Designing a minibinder for the curli assembly protein CsgC

The target is CsgC from Alcaligenaceae, possibly a single domain of it: MFIDGNIQVWLEADKAKDNIITPYIRSPVQQTLQYRVRATKEGSHGRSEISQSGTITTQAQQAMALGTMSMNIAPTDTCRIELSLAEGGVFFAMYLLDCPR

The starting binder has 87 residues: ELRVIFEDLDSLVEAVEIERTRPVGPPEIEARPEEGTVRIRTAADAEPVRATIRVRYRDADGEVVARFETLALPGQEVTATWRFERR

Here is the predicted structure of the unmutated complex.
């Protein structure tokens, strides 16, 4: 079953540590998705990228955490977080998420 | 040599691939991008595998610290990657 535009994604950050991110997803139905979370920072010392990919099976209307990641990010670094989703190996969505500051 | 440290209380880690080479030796003129990949795959009949992956790279200009917390379900694969490009 395909649910267009009804998947919600967001980030939660650990308030005790500013650089820890946990992406969450909520789908109206149970479905199996492939995900990739990519975080990139760039500053005066260079560019760093980390990513995590895997498979998750959603439950209807249930918020589910994807993998947690962190990287030391200086206040002057630029930061970009992208979440990509695929179903059955077919890419269908990409979300640009705000870095926690 | 970079070591990936896994924390797994309830699971068997079946495969770990670490591809990281740090240039070492007297006078390094140019640093190459630092990068690596960890793949965690579980057998279809195994319990889920939880892993904590910690990556630390330090050079004269600073330090990059990254951490992943992953969960690989039975019969599935989770991949964590990093790439550090220094100036």

The site centers on two stretches of target strand, Arg47 to Thr55 and Thr68 to Met71, with His45 and Asn72 in adjoining loops. The binder's sixth and seventh strands pair with them through backbone hydrogen bonds. All structures and binding outcomes here are computed, not measured. Substitutions are always in the binder, and each design is built on and compared with the current lead, initially the starting sequence.

What does Asp61Gln + Glu85Thr do? Asp61 has a backbone hydrogen bond with target His45, and Glu85 pairs with target Arg47. The pair is predicted to be tolerated, with no gain, so the lead stays. Gln61 only grazes His45, while Thr85 keeps the strand pairing, which needs no particular side chain.

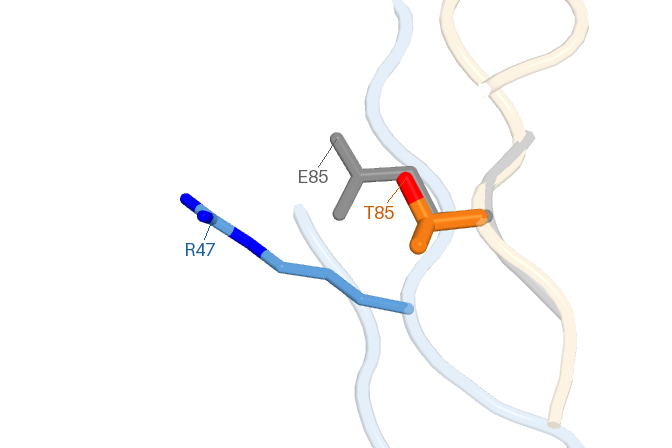
Glu85Thr near target Arg47, with the old side chain in gray, the new one in orange and target residues in blue. Dashes in these pictures mark polar contacts in a single prediction; the text counts only contacts that most of the models share.

How does Glu63Lys + Gln76Glu + Phe84Arg fare? In the target, Glu63 has a backbone hydrogen bond with Asn72, Gln76 rests on Thr55 and Phe84 on Ser48. The design underperforms badly in silico. The binder shifts: Glu76 bonds to target Tyr35 and Gln52, but Lys63 loses contact and Arg84 merely brushes the His45 loop. Lost backbone bonds at Asn72 and His45 probably outweigh the gains.

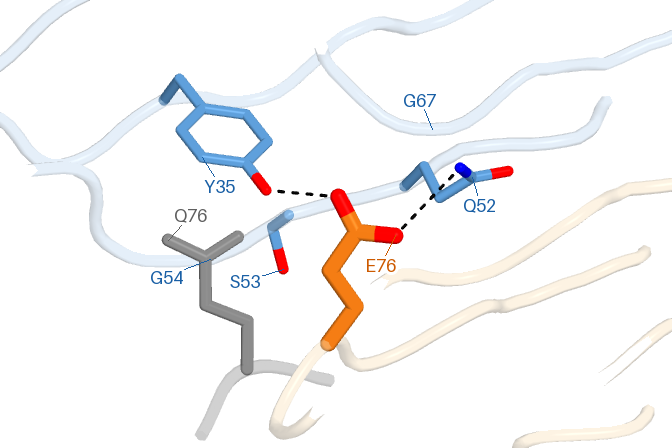
Gln76Glu near target Tyr35 and Gln52, with the old binder laid onto the new pose.

What about Glu69Met + Phe84Ile + Arg86Lys? These residues lie against target Thr68, Ser48 and His45, respectively, and Glu69 also pairs with the Thr68 backbone. The combination is predicted to be severely damaging. No reliable complex emerges, so there are no new contacts to explain it.

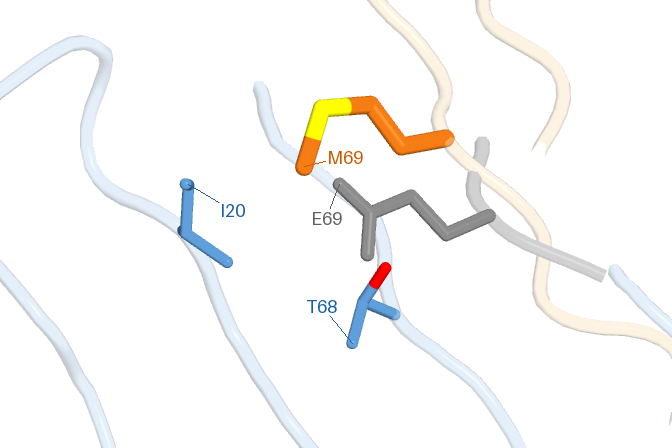
Glu69Met with target Ile20 and Thr68.

What happens with Val65Thr + Phe68Thr + Thr70Glu? Val65 pairs with target Asn72, Phe68 sits on target Ile50 and Met69, and Thr70 meets target Gln52. The modelled interaction gets much weaker, and the binder's placement becomes uncertain. Removing an aromatic ring from a hydrophobic patch is a plausible cause, though the other substitutions may contribute.

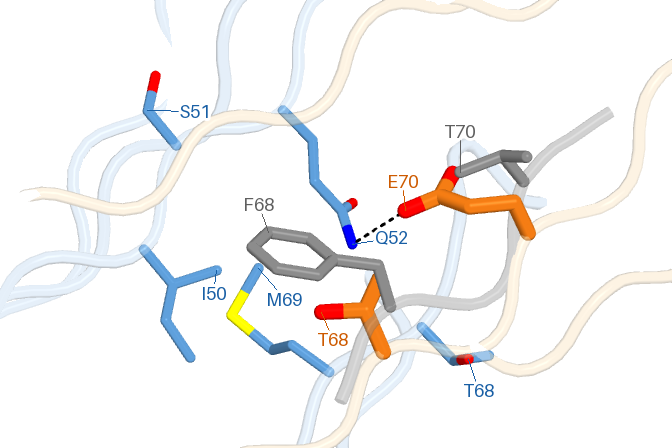
Phe68Thr and Thr70Glu near target Ile50, Gln52 and Met69.

And Phe68Tyr + Thr81Leu + Trp82Phe? Phe68 covers that patch, Thr81 bonds to target Ser51 through both backbone and side chain, and Trp82 skims target Glu49 and Ile50. This is computed to be strongly unfavorable, with no dependable pose. Adding a hydroxyl at 68, removing one at 81 or shrinking the ring at 82 could each be responsible.

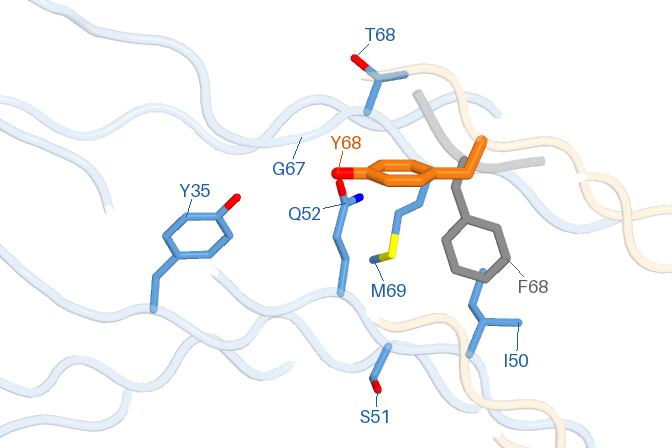
Phe68Tyr near target Ile50 and Met69, with the variant laid onto the earlier design's pose.

What comes of Ala80Gly + Glu85Leu? Ala80 lightly touches target Ser51 and Gln52, and Glu85 pairs with Arg47. The design falls far behind in silico. Local contacts hold and binder Asp59 reaches His45, but Glu63 and Val65 lose their bonds to Asn72. Glycine may loosen the strand, although the contacts leave the cause open.

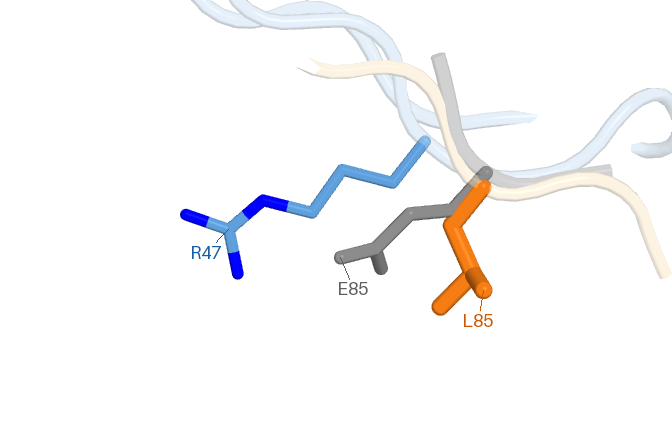
Glu85Leu beside target Arg47.

How does Val4Ile + Ala80Asn compare? Val4 has no lasting contact with the target, and Ala80 just reaches Ser51 and Gln52. The pair is predicted to be advantageous and becomes the current lead. Asn80 hydrogen-bonds to Gln52, as does the backbone of binder Glu69, while Ala66 eases off Ile50. Matching one amide with another is the likely benefit, but Ile4, still away from the target, could help indirectly.

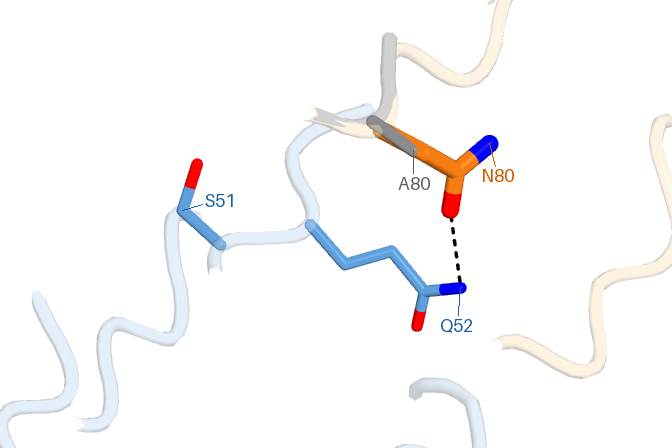
Ala80Asn with target Ser51 and Gln52.

What does Trp82Arg do alone? The tryptophan makes only glancing contact with target Glu49 and Ile50. Its replacement is predicted to be highly damaging, leaving no convincing complex. Such light contacts hardly explain this, so the large ring may support the binder's own packing in a way a charged chain cannot.

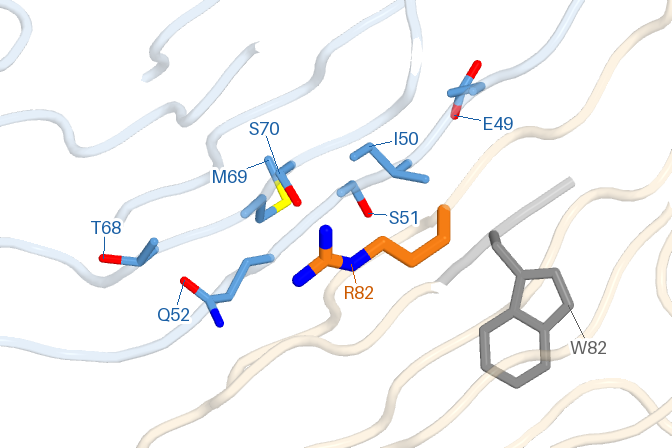
Trp82Arg near target Glu49 and Ile50, with the variant laid onto the earlier design's pose.

Does Val78Thr make a difference? Val78 leans on target Gln52. The design performs about as well in silico, and the lead is unchanged. Thr78 instead grazes target Ser53 and Gly54, and binder Ala60 meets His45 as backbone bonds to His45 and Asn72 drop away. Threonine's similar branched shape probably makes it an adequate stand-in.

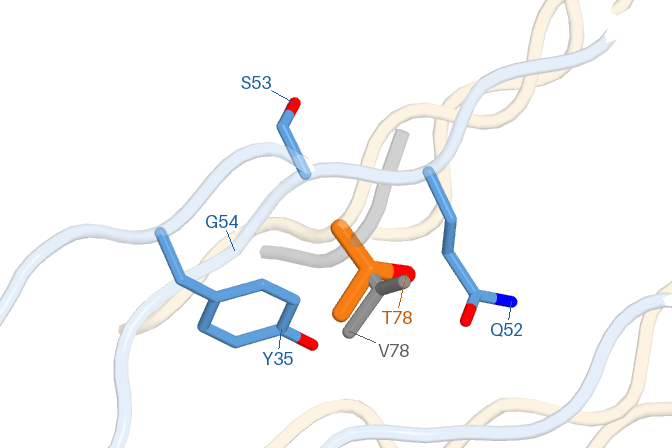
Val78Thr near target Gln52, Ser53 and Gly54.

What follows from Phe68Ala + Glu85Asp + Arg87Glu? Phe68 covers Ile50 and Met69, Glu85 pairs with Arg47, and Arg87 bonds to the His45 backbone and lies against His45 and Gly46. The modelled interaction gets far weaker, with no settled pose. Alanine cannot cover the hydrophobic patch, and Glu87 may repel target Glu42, but neither effect is isolated.

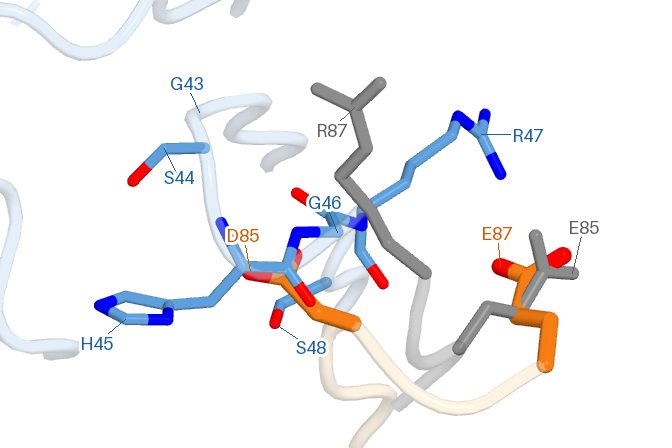
Arg87Glu and Glu85Asp near target His45 to Ser48, with the variant laid onto the earlier design's pose.

How about Ala66Asn + Thr81Ile? Ala66 is in faint contact with target Ile50, Ser70 and Met71, while Thr81 bonds to Ser51. The result is computed to be very unfavorable. Ile81 keeps the backbone pairing but loses the side-chain bond, and Asn66 puts a polar amide against hydrophobic Ile50. Either could be costly. Bonds to His45 and Asn72 also go, despite new contacts from binder Tyr57 and Asp59.

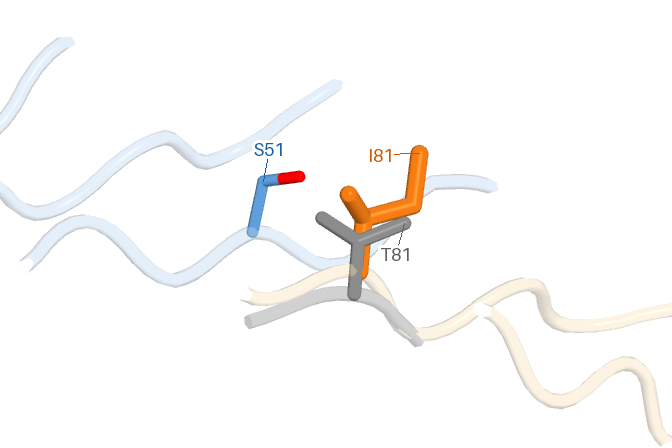
Thr81Ile beside target Ser51.

What is the effect of Gln76Arg? In the current lead, Gln76 scarcely reaches target Thr55. The design outperforms it in silico and takes its place. Arg76 lies against Thr55 and hydrogen-bonds to target Thr57, suggesting that its length and polar tip extend the interface. Ala60 also meets His45. The gain comes despite lost backbone bonds to His45 and Asn72, so those appear dispensable.

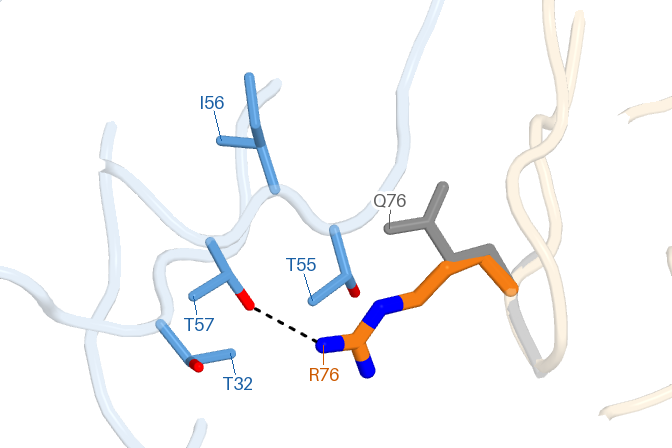
Gln76Arg with target Thr55 and Thr57.

Where does Thr70Leu take things? Thr70 now hydrogen-bonds to target Gln52. The substitution is predicted to be seriously damaging. Leu70 presses against Gln52, Glu69 loses its backbone bond to that residue, and Phe84 loses contact with Ile50. Although new backbone bonds form to target Thr68 and Ser70, a bulky hydrophobic group probably crowds this polar spot.

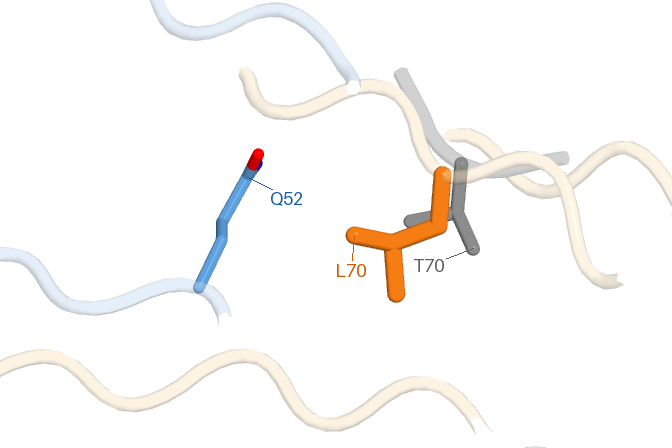
Thr70Leu beside target Gln52.

What does Ala66Thr + Arg67Tyr bring? Ala66 brushes Ile50, Ser70 and Met71, and Arg67 pairs with the Ser70 backbone. The modelled interaction weakens sharply. The binder moves, Thr66 loses contact, and Tyr67 bonds to target Lys41 and rests on His45. Glu69 gains a salt bridge to Lys41, but Phe68 leaves Ile50 and Met69. The new polar contacts seem poor compensation for that packing and the Ser70 pairing.

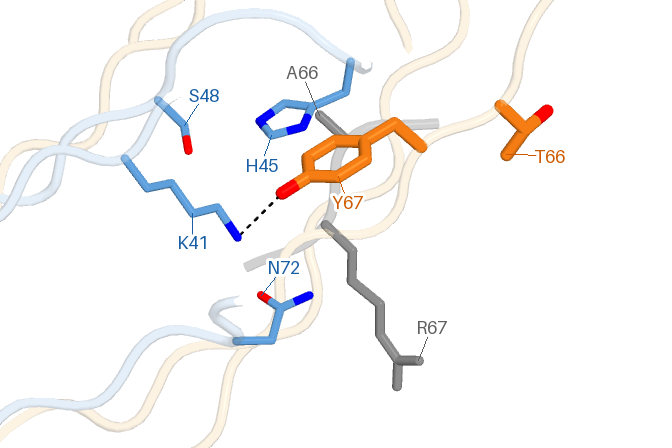
Arg67Tyr and Ala66Thr near target Lys41, His45, Ser48 and Asn72, with the old binder laid onto the new pose.

How does Asn80Phe + Glu85Arg perform? Asn80 hydrogen-bonds to Gln52, and Glu85 pairs with Arg47. The design underperforms the current lead in silico. Arg85 keeps its pairing and adds contacts with His45 and Ser48, but Phe80 can only lean on Gln52, and Glu69 loses its bond there too. Leaving that amide with fewer partners may explain the decline.

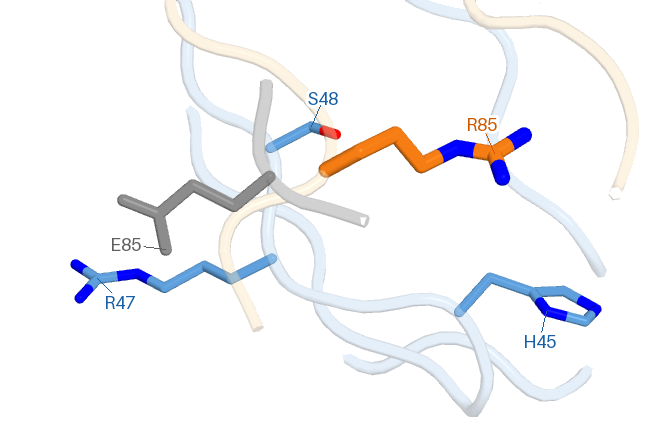
Glu85Arg with target His45, Arg47 and Ser48.

What results from Leu2Ala + Val64Asn + Thr70Ala? Leu2 has no regular target contact, Val64 grazes Asn72, and Thr70 bonds to Gln52. The set is computed to be favorable and becomes the current lead. Asn64 hydrogen-bonds to Asn72, Ala70 only brushes Gln52, and Ala2 stays clear of the target. The new amide pair may help, though credit cannot be divided. Since this design does without the Thr70 hydroxyl, leucine's problem there was more likely its bulk.

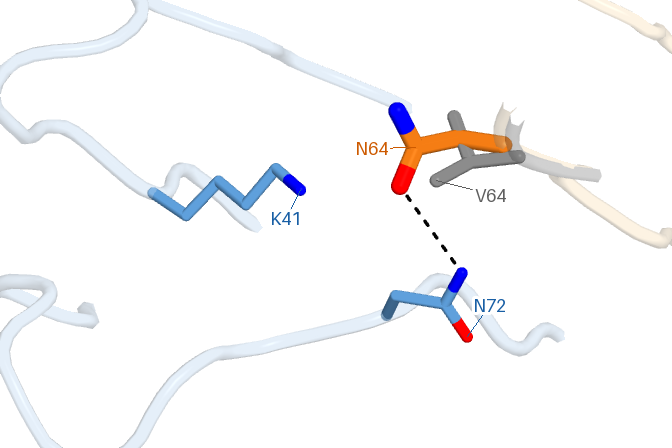
Val64Asn with target Lys41 and Asn72.

What about Tyr57Glu + Val78Glu + Arg87Val? Tyr57 bonds to target Lys41, Val78 rests on Gln52, and Arg87 has a salt bridge to Glu42 and a backbone bond to His45. The modelled interaction gets much weaker. Glu78 bonds to Gln52, but Glu57 loses contact and Val87 merely sits on Gly46. Backbone bonds to Asn72 return as the Asn64 bond disappears. Losing several holds on the Lys41 to His45 stretch is the likely cost.

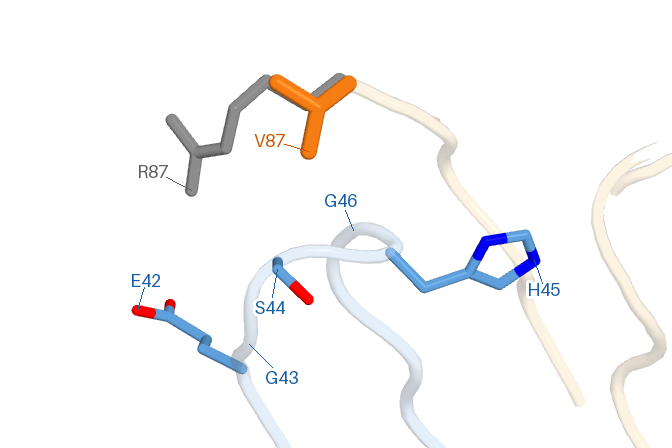
Arg87Val near target Glu42, His45 and Gly46.

What does reversing a charge with Glu69Lys do? Glu69 lies against Thr68 and makes backbone bonds to it and to Gln52. The substitution is predicted to be neutral, and the lead stands. Lys69 keeps all these contacts, suggesting that charge matters little here.

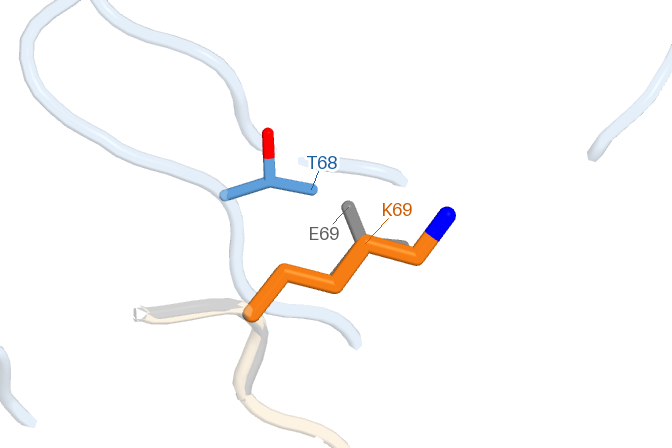
Glu69Lys beside target Thr68.

How does Asp59Glu + Ala60Pro + Phe84Thr turn out? Asp59 and Ala60 rest on His45, and Phe84 on Ser48. The combination is computed to be strongly unfavorable and yields no trustworthy pose. Proline may distort the loop, or threonine may fill too little of the space the ring leaves behind.

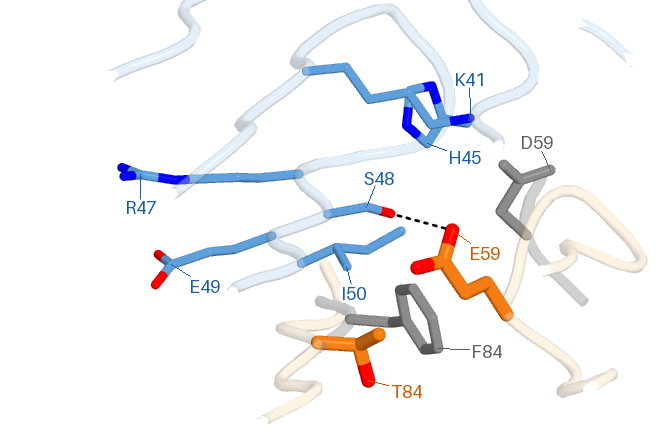
Phe84Thr and Asp59Glu near target His45 and Ser48.

The best design overall carries Leu2Ala + Val4Ile + Val64Asn + Thr70Ala + Gln76Arg + Ala80Asn. It far outperforms the start in silico, and its interface is predicted with confidence: EARIIFEDLDSLVEAVEIERTRPVGPPEIEARPEEGTVRIRTAADAEPVRATIRVRYRDADGENVARFEALALPGREVTNTWRFERR

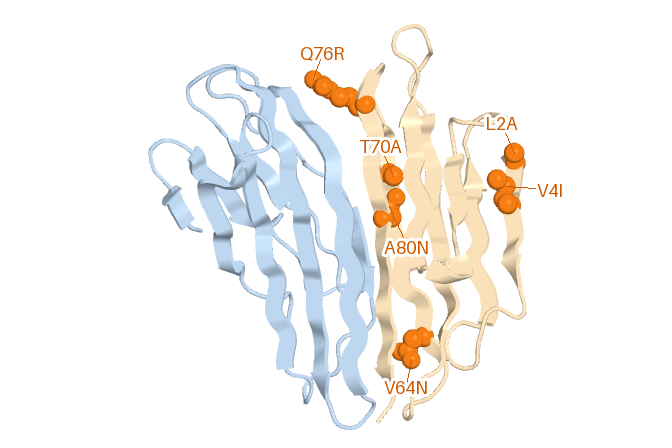
The whole final complex, with the target in pale blue, the binder in pale orange and side chains that differ from the start as orange spheres.

For this target, the predictions favor a binder that keeps both strands paired: binder positions 67 and 69 with target Ser70 and Thr68, and positions 79, 81, 83 and 85 with target Ser53, Ser51, Glu49 and Arg47. Some of these side chains can vary, as Lys69 and Thr85 show. Aromatic bulk is favored at Phe68, over target Ile50 and Met69, and at Trp82 and Phe84. Every design replacing one of these falls far behind, though only Trp82 is changed alone.

Around that core, the predictions favor well-placed polar groups. A long arginine at 76 reaching target Thr57 is the one gain shown in isolation. The best design also sets Asn80 against Gln52, Asn64 against Asn72, the Thr81 hydroxyl against Ser51, Tyr57 against Lys41 and Arg87 against Glu42, with the loop at 59 and 60 resting on His45. The models suggest keeping positions 66 and 70 small, and avoiding bulky hydrophobic groups beside Gln52, a charge in place of Trp82, and new contacts that come at the expense of the paired strands.